Mutating a nanobody against a Novosphingobium thioesterase

A protein surface built largely from beta strands poses a mixed chemical problem. Leucines, valines and threonines offer shallow places to bury nonpolar groups, while nearby arginines and glutamates need water or a polar partner, as does any exposed backbone. The target here, a thioesterase superfamily protein from Novosphingobium, presents such a site to a nanobody. All structures and outcomes below are computed predictions, and no binding has been measured.

Target sequence: MTFRTTGQIRSAHIDDTGIVFYPRYFEMLNAAVEDWFARGLGASFNSMHLDRGIGVPTVQLSAELEAPSTLGEELTILLTPGRIGRSSCCYDAVFTARGLVRLRATGTLVCMNLETRKSEPWPEDIRERMTQYLVPIV

Starting nanobody: QVQLQESGGGLVQAGGSLRLSCAASGSHLSDYVAGWYRQAPGKEREFVAAILDEGVTEYADSVKGRFTISRDNAKNTVYLQMNSLKPEDTAVYYCAVQNLYRPGGDYWGQGTQVTVSS

Predicted starting complex, target first:
């Protein structure tokens, strides 16, 4: 149901107030989506680009910061795919550390043909693996 | 509305063990991150341990290797096994839960006192 990965908070992520500068969450989120494809779906972004001519751009992203994060914390990042369209995939993301939610986000990914620059249907193997994340637990 | 009831605190000698329980009602904890926090007099509340699910736990450095967090979803209860207790572990221990998927506040227990005598 959920893909899990982690993100380390480093000194370069910290603003003048001692907390994580908010764009760094989006960098970690992008990395988590790449990890999901590589480890969860068996289809790294590199292989999709080079072997299949497919890109997976983010076309919508929203987030709410729930609590600050500081140097030395490790974030647990949970990705939960929602609706899987013909050429799109929505997901929810949650960042936690020390028992608290730090950020909630939603995003939309699109399957894009790199030659035509138009959206196209997800490859069947990828769609099938994405769908395994949607199956309710009985 | 989640309600939390802590139990298992008390007085124990250094080197001893206690097991704290946090029983939840009003909702299943399966969609929640759960944690234990503690506050000693005159100090800020600090993180002790958290559990997302059976394989995903986090501990404060000061308790790692001595404390174990666990959860029993059938009993809707979160536990903190505290071994090798030290006087600096003396505090009021609070359990708290927060829904992973829905915005909203967190829910806190009333706290249970743990006192470790030397």
């Amino acid at each position: 149901m959920t893909f899990r990965t982690t993100g380390q908070i480093r000194s370069a992520h910290i603003d003048d107030t001692g907390i994580v500068f908010y764009p760094r969450y989006f960098e970690m989120l992008n990395a988590a989506v790449e990890d999901w494809f590589a480890r969860g779906l068996g289809a790294s972004f590199n292989s999709m680009h080079l072997d299949r001519g497919i890109g997976v751009p983010t076309v919508q992203l929203s987030a709410e910061l729930e609590a600050p994060s500081t140097l030395g914390e490790e974030l647990t990042i949970l990705l939960t795919p929602g609706r899987i369209g013909r050429s799109s995939c929505c997901y929810d993301a949650v960042f936690t550390a020390r028992g608290l939610v730090r950020l909630r986000a939603t995003g939309t990914l699109v399957c894009m043909n790199l030659e035509t620059r138009k959206s196209e249907p997800w490859p069947e193997d990828i769609r099938e693996r994405m769908t395994q994340y949607l199956v309710p637990i009985v | 509305q989640v309600q939390l009831q802590e139990s298992g605190g008390g007085l124990v000698q250094a080197g001893g063990s206690l097991r704290l329980s946090c029983a939840a009602s009003g909702s299943h904890l399966s969609d929640y991150v759960a944690g234990w926090y503690r506050q000693a007099p005159g100090k800020e509340r600090e993180f002790v341990a958290a559990i997302l699910d059976e394989g995903v736990t986090e501990y404060a450095d000061s308790v790692k290797g001595r404390f174990t967090i666990s959860r029993d979803n059938a009993k809707n209860t979160v536990y903190l096994q505290m071994n090798s207790l030290k006087p600096e572990d003396t505090a009021v221990y609070y359990c708290a839960v927060q829904n992973l998927y829905r915005p909203g506040g967190d829910y806190w227990g009333q706290g249970t006192q743990v006192t470790v005598s030397s």

Residues are numbered sequentially along each chain, with no antibody numbering scheme. Mutations are always in the binder, and each trial is compared with the reference, the best design so far.

In the starting model, the binder's CDR3 loop hydrogen bonds to target V101 and R104, and its L100 rests on target L78. Framework residues Y37 and F47, with V33 of CDR1 and E58 of CDR2, gather around the target's R98–G99 loop. Another part of CDR2 meets target R4.

Trial 1 changes A to D at position 50, V to D at 56 and R to D at 102. The variant comes out far behind in the prediction, with no reliable binding pose. In the reference, A50 of CDR2 grazes target R98 and G99, V56 lies against target R4, and R102 of CDR3 makes a backbone hydrogen bond to target R104. Acids near arginines may look attractive, but carboxylates are costly to strip of water, which could explain the loss.

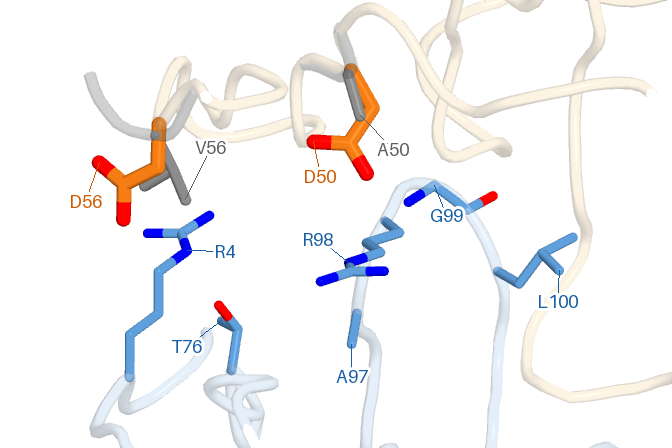
A50D and V56D, laid onto the earlier design's pose near target R4, R98 and G99, with old side chains gray, new ones orange and target residues blue. The close-ups each come from a single predicted structure, whose polar contacts are dashed; some don't hold up in repeat predictions, and the text doesn't count them.

Trial 2 introduces V to E at position 33, D to Y at 53 and Y to S at 101. It is strongly disfavored by the calculation, and again the model cannot place the binder with confidence. Binder V33 had packed against target G99, D53 had formed a salt bridge with target R4, and Y101 had brushed target T2, T80 and R104. Crowding a charge against the glycine and removing the ion pair are both plausible liabilities.

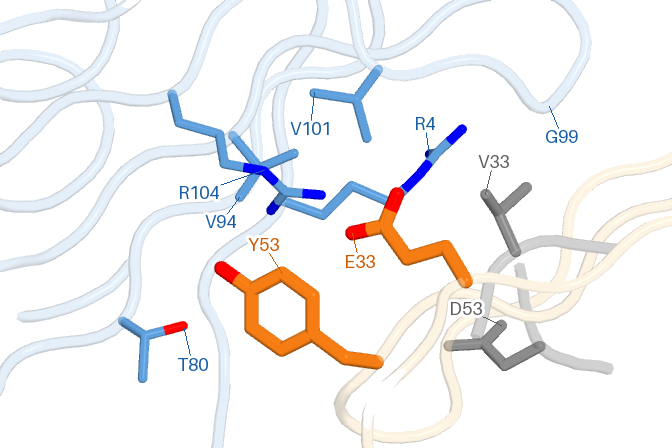
V33E and D53Y, shown with target R4, G99 and V101.

Trial 3 makes two CDR3 mutations, Q to V at position 98 and P to D at 103. The design is predicted to bind much more weakly and has no dependable pose. Binder Q98 had both packed on target V101 and hydrogen bonded to its backbone, a bond that a valine side chain cannot make. Binder P103 only skims target R104, although its ring may help shape the loop.

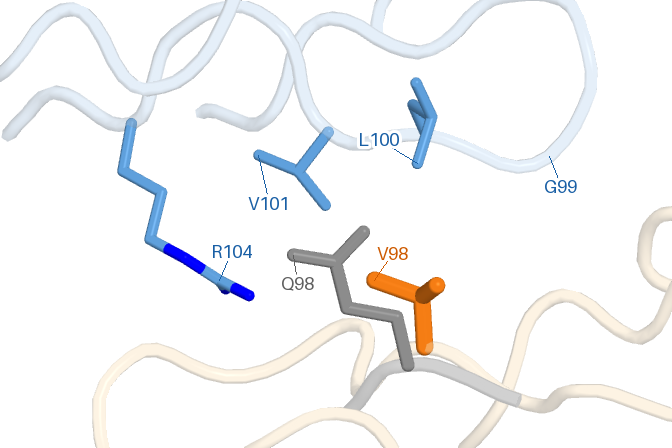
Q98V, shown with target G99, L100, V101 and R104.

Trial 4 tries L to F at position 100 and R to K at 102. The result is far inferior by the score, leaving the pose uncertain. In the reference, both residues bond to target R104 through their backbones, and binder L100 also covers target L78. These substitutions preserve nonpolar character and positive charge, respectively, and the contacts do not explain so large an effect.

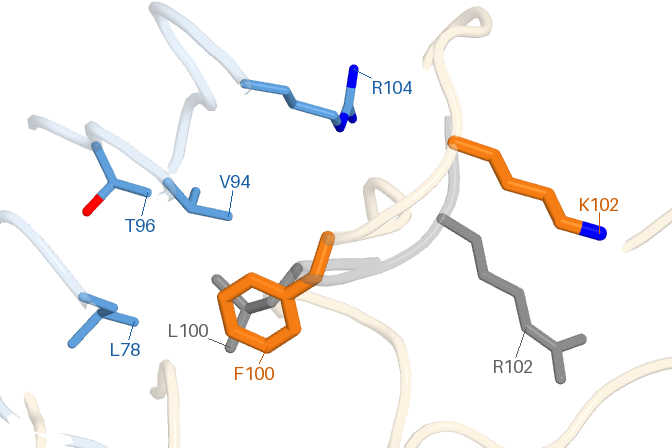
L100F and R102K, shown with target L78, V94, T96 and R104.

Trial 5 combines D to E at position 53, L to Y at 100 and D to L at 106. This variant comes out ahead in the prediction and becomes the reference. Binder Y100 keeps the backbone bond to target R104 and spreads its packing from L78 onto V94 and T96. Binder L106, in CDR3, packs against target L100, which the aspartate hardly reached, while E53 trades the salt bridge with target R4 for a hydrogen bond to T2. Wider nonpolar coverage is a reasonable explanation, though no single mutation can take the credit.

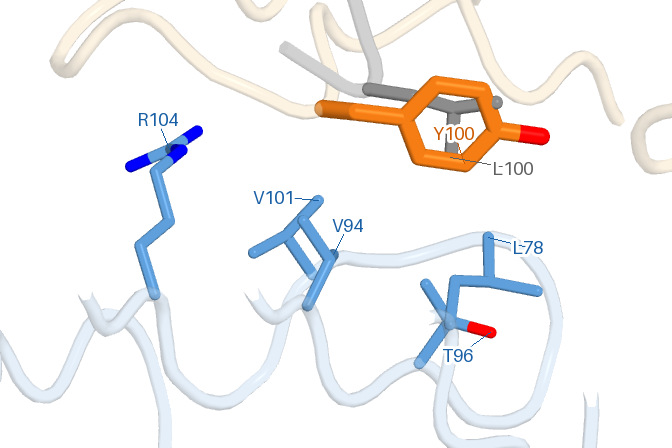
L100Y, shown with target L78, V94 and T96.

Trial 6 changes G to E at position 104 and L to F at 106. The calculation disfavors the pair heavily and yields no convincing pose. Binder G104 had lain just within reach of target E66, so a glutamate there may bring like charges together while restricting the loop. The phenylalanine may also fit poorly where binder L106 had met target L100.

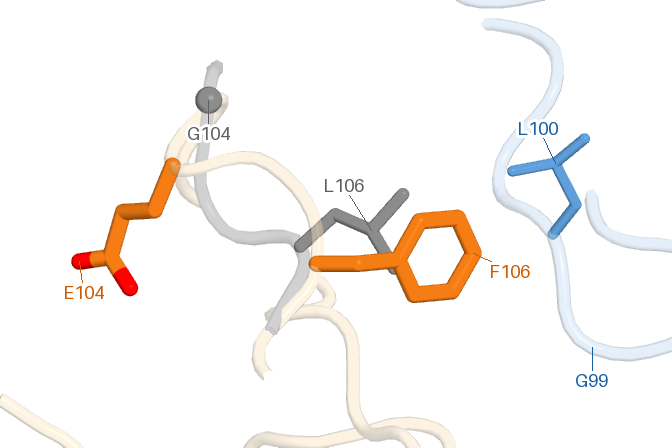
L106F and G104E, shown with target G99 and L100.

Trial 7 substitutes Y to M at position 100, Y to L at 101 and P to V at 103. It falls far behind in the prediction. Binder M100 retains target V94 and the backbone bond to R104 but gives up L78 and T96. In the current reference, binder Y101 hydrogen bonds to target T80 and packs on D92 and V94, whereas the leucine merely grazes R104. New packing between binder V103 and target E64 apparently cannot compensate.

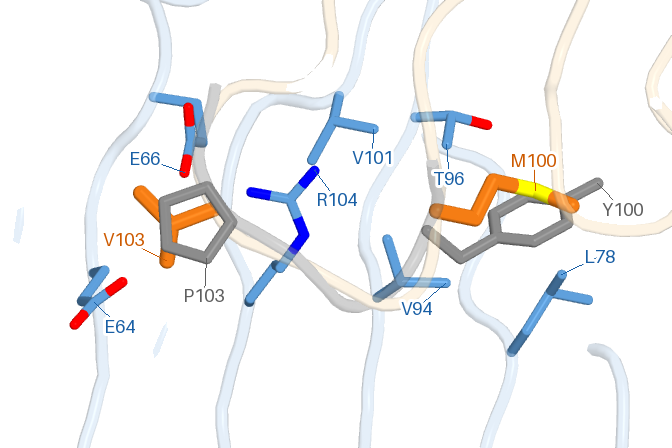
Y100M and P103V, shown with target E64, E66, L78, V94 and T96.

Trial 8 brings E to S at position 53, Y to V at 100 and R to L at 102. Weaker binding is predicted. Binder S53 loses the hydrogen bond to target T2, although binder Y101 gains one, and the short V100 keeps its packing on target V94 without reaching L78 or T96. Both V100 and L102 preserve their bonds to target R104, which illustrates how a backbone interaction can survive a change of side chain.

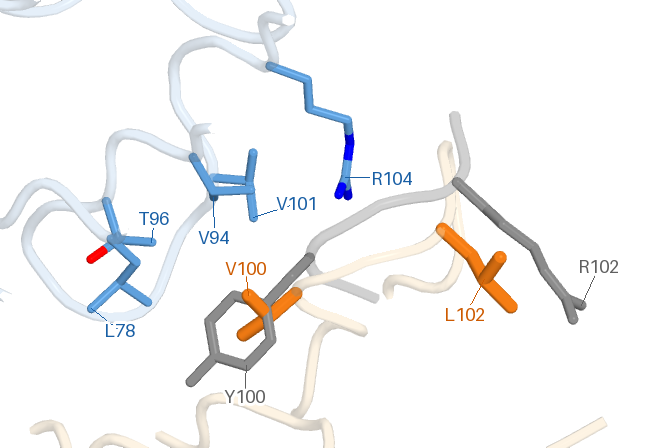
Y100V and R102L, shown with target L78, V94, T96 and R104.

Trial 9 changes Y to S at position 100 and Y to V at 101. The variant is markedly inferior by the score. Binder S100 only brushes target L78 and V94 and no longer bonds to R104, while binder V101 makes glancing contact with target T2 and T80. The bond from binder E53 to target T2 also disappears. Two small side chains probably leave too much of the strand surface uncovered.

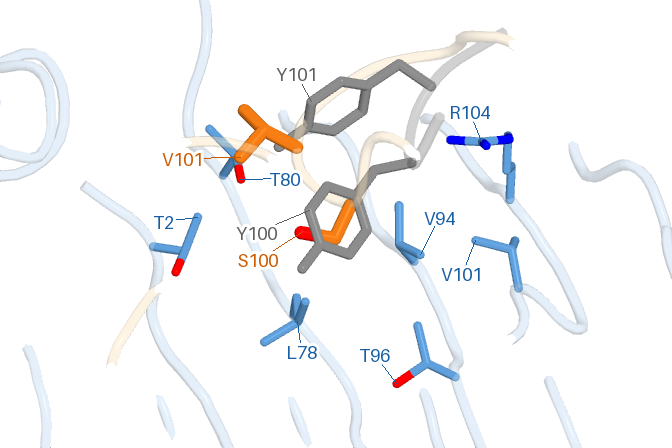
Y100S and Y101V, shown with target T2, L78, T80, V94 and T96.

Trial 10 tests V to P at position 56, Y to M at 100 and Y to F at 101. It comes out behind in the prediction. Binder P56 still packs on target R4, and M100 covers L78 and V94 but misses T96. Binder F101 holds on to target V94, yet loses D92 and lacks the hydroxyl that could bond to T80. In CDR2, L52 and E53 lose their contacts with target T76 and T2. The setback is smaller than in trial 7, which also has M100, hinting that a ring at 101 helps, though the other mutations differ too.

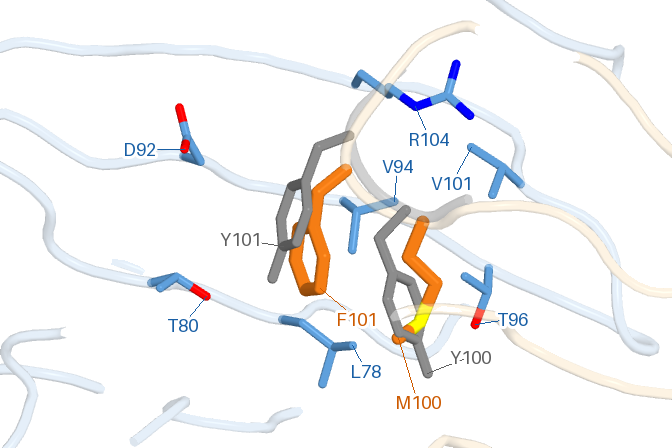
Y100M and Y101F, shown with target L78, T80, D92, V94 and T96.

Trial 11 pairs Y to N at position 101 with R to Q at 102. The design is predicted to bind far more weakly. Binder Q102 keeps the backbone bond to target R104, but N101 abandons T80, D92 and V94 for a faint contact with R104, and binder L52 slips off target T76. A small polar group seems a poor substitute for the tyrosine's broad face.

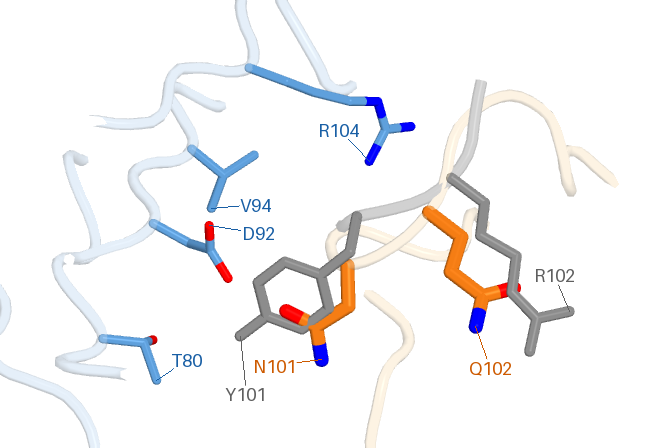
Y101N and R102Q, shown with target T80, D92, V94 and R104.

Trial 12 alters CDR2, with L to I at position 52 and E to D at 53. The calculation disfavors it. Binder I52 adds target L78 to the existing contact with T76, and D53 exchanges the hydrogen bond to target T2 for packing and a salt bridge with R4. These look like gains, so the contacts do not account for the outcome.

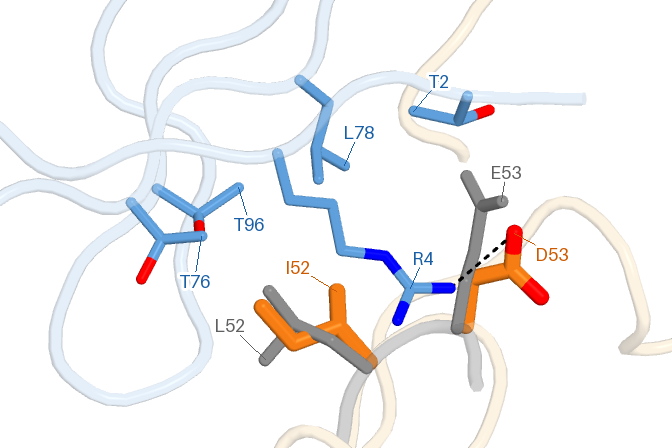
L52I and E53D, shown with target T2, R4, T76 and L78.

Trial 13 changes E to P at position 54 and Y to L at 100. This design is predicted to bind more tightly and becomes the reference. Binder E54, in CDR2, had paired with target R4 and packed on I137, whereas the proline has no steady contact. Binder E53 takes over the salt bridge and leaves target T2, and L52 leaves T76. Binder L100, restored to its starting identity, covers target L78 and V94 and keeps the backbone bond to R104, without T96. Proline may steady CDR2, or leucine may fit more comfortably, but the trial cannot separate these ideas.

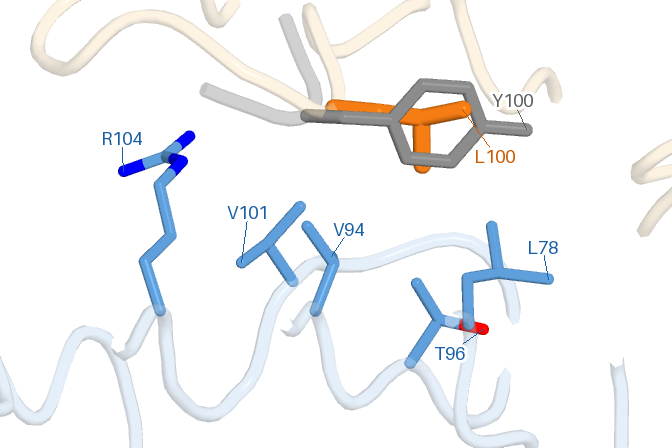
Y100L, shown with target L78, V94 and T96.

Trial 14 makes V to S at position 56 and Q to S at 98. It is far inferior by the score. Binder S56 replaces packing on target R4 with a hydrogen bond, while S98 appears too short to keep the glutamine's packing and backbone bond at target V101. Binder P103 gains contact with target R104, but binder L100 and Y101 both leave target V94, and Y37 loses its bond to target G99. Together with trial 3, this suggests that Q98 helps seat the interface, although neither trial changes it alone.

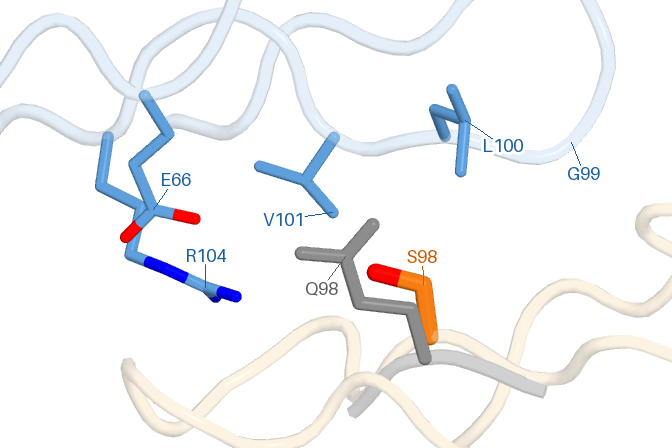
Q98S, shown with target G99, L100, V101 and R104.

Trial 15 introduces A to Y at position 34 and L to I at 100. The variant comes out behind in the prediction. Position 34, in CDR1, has no steady target contact before or after, so any effect there is probably indirect. Binder I100 keeps target V94 and the backbone bond to R104 but loses L78, as valine does in trial 8, perhaps because branching beside the backbone limits its reach. Binder Y101 also leaves target V94, and Y37 loses its bond to target G99.

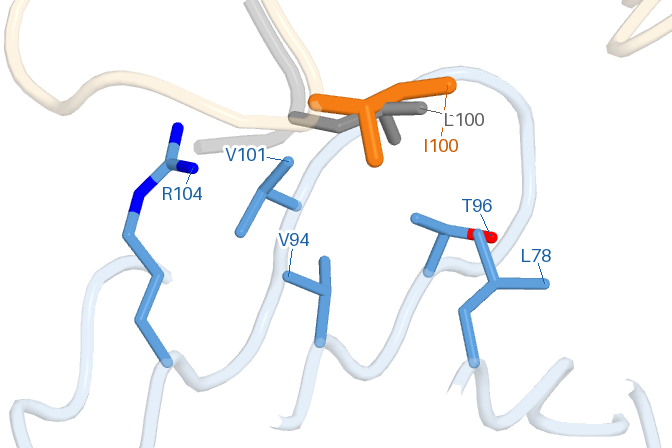
L100I, shown with target L78, V94 and T96.

The best design overall is that of trial 13. It differs from the start by D to E at position 53, E to P at 54 and D to L at 106, and it comes out far ahead of the start in the prediction, with a confidently modelled interface.

Final nanobody: QVQLQESGGGLVQAGGSLRLSCAASGSHLSDYVAGWYRQAPGKEREFVAAILEPGVTEYADSVKGRFTISRDNAKNTVYLQMNSLKPEDTAVYYCAVQNLYRPGGLYWGQGTQVTVSS

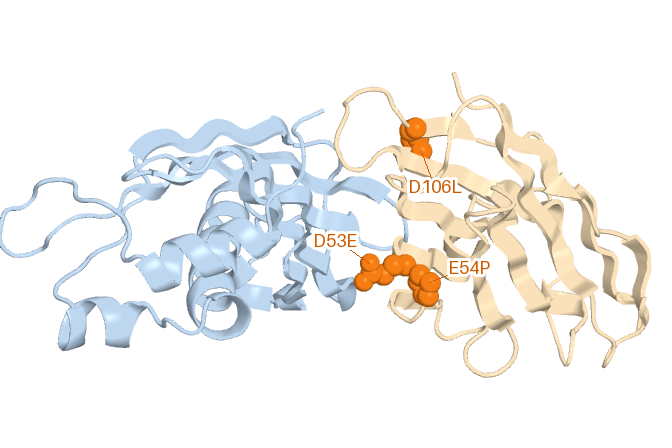
The whole final complex, with the target pale blue, the binder pale orange and the side chains that differ from the start as orange spheres.

The predictions favor a binder whose CDR3 covers the target's nonpolar strand surface while keeping backbone bonds from positions 99, 100 and 102 to target R104. They favor leucine at binder position 100, reaching target L78 and V94, with tyrosine a workable alternative. Beside it they favor tyrosine at 101 against target V94, and glutamine at 98 to reach the backbone of target V101. Leucine at 106 accompanies the improved designs, though its packing on target L100 is not among the final model's main contacts.

In CDR2, the favored arrangement has L52 on target L78, glutamate at 53 paired with target R4, proline at 54 and valine at 56 against that same arginine. Binder V33, Y37, F47 and E58 hold the target's R98–G99 loop through packing and hydrogen bonds to its backbone. The predictions argue against small or beta-branched residues at binder position 100, losing the tyrosine at 101, shortening Q98, and adding acids at tightly packed positions or near target E66. Because every trial combines mutations, these preferences remain inferences from the pattern as a whole.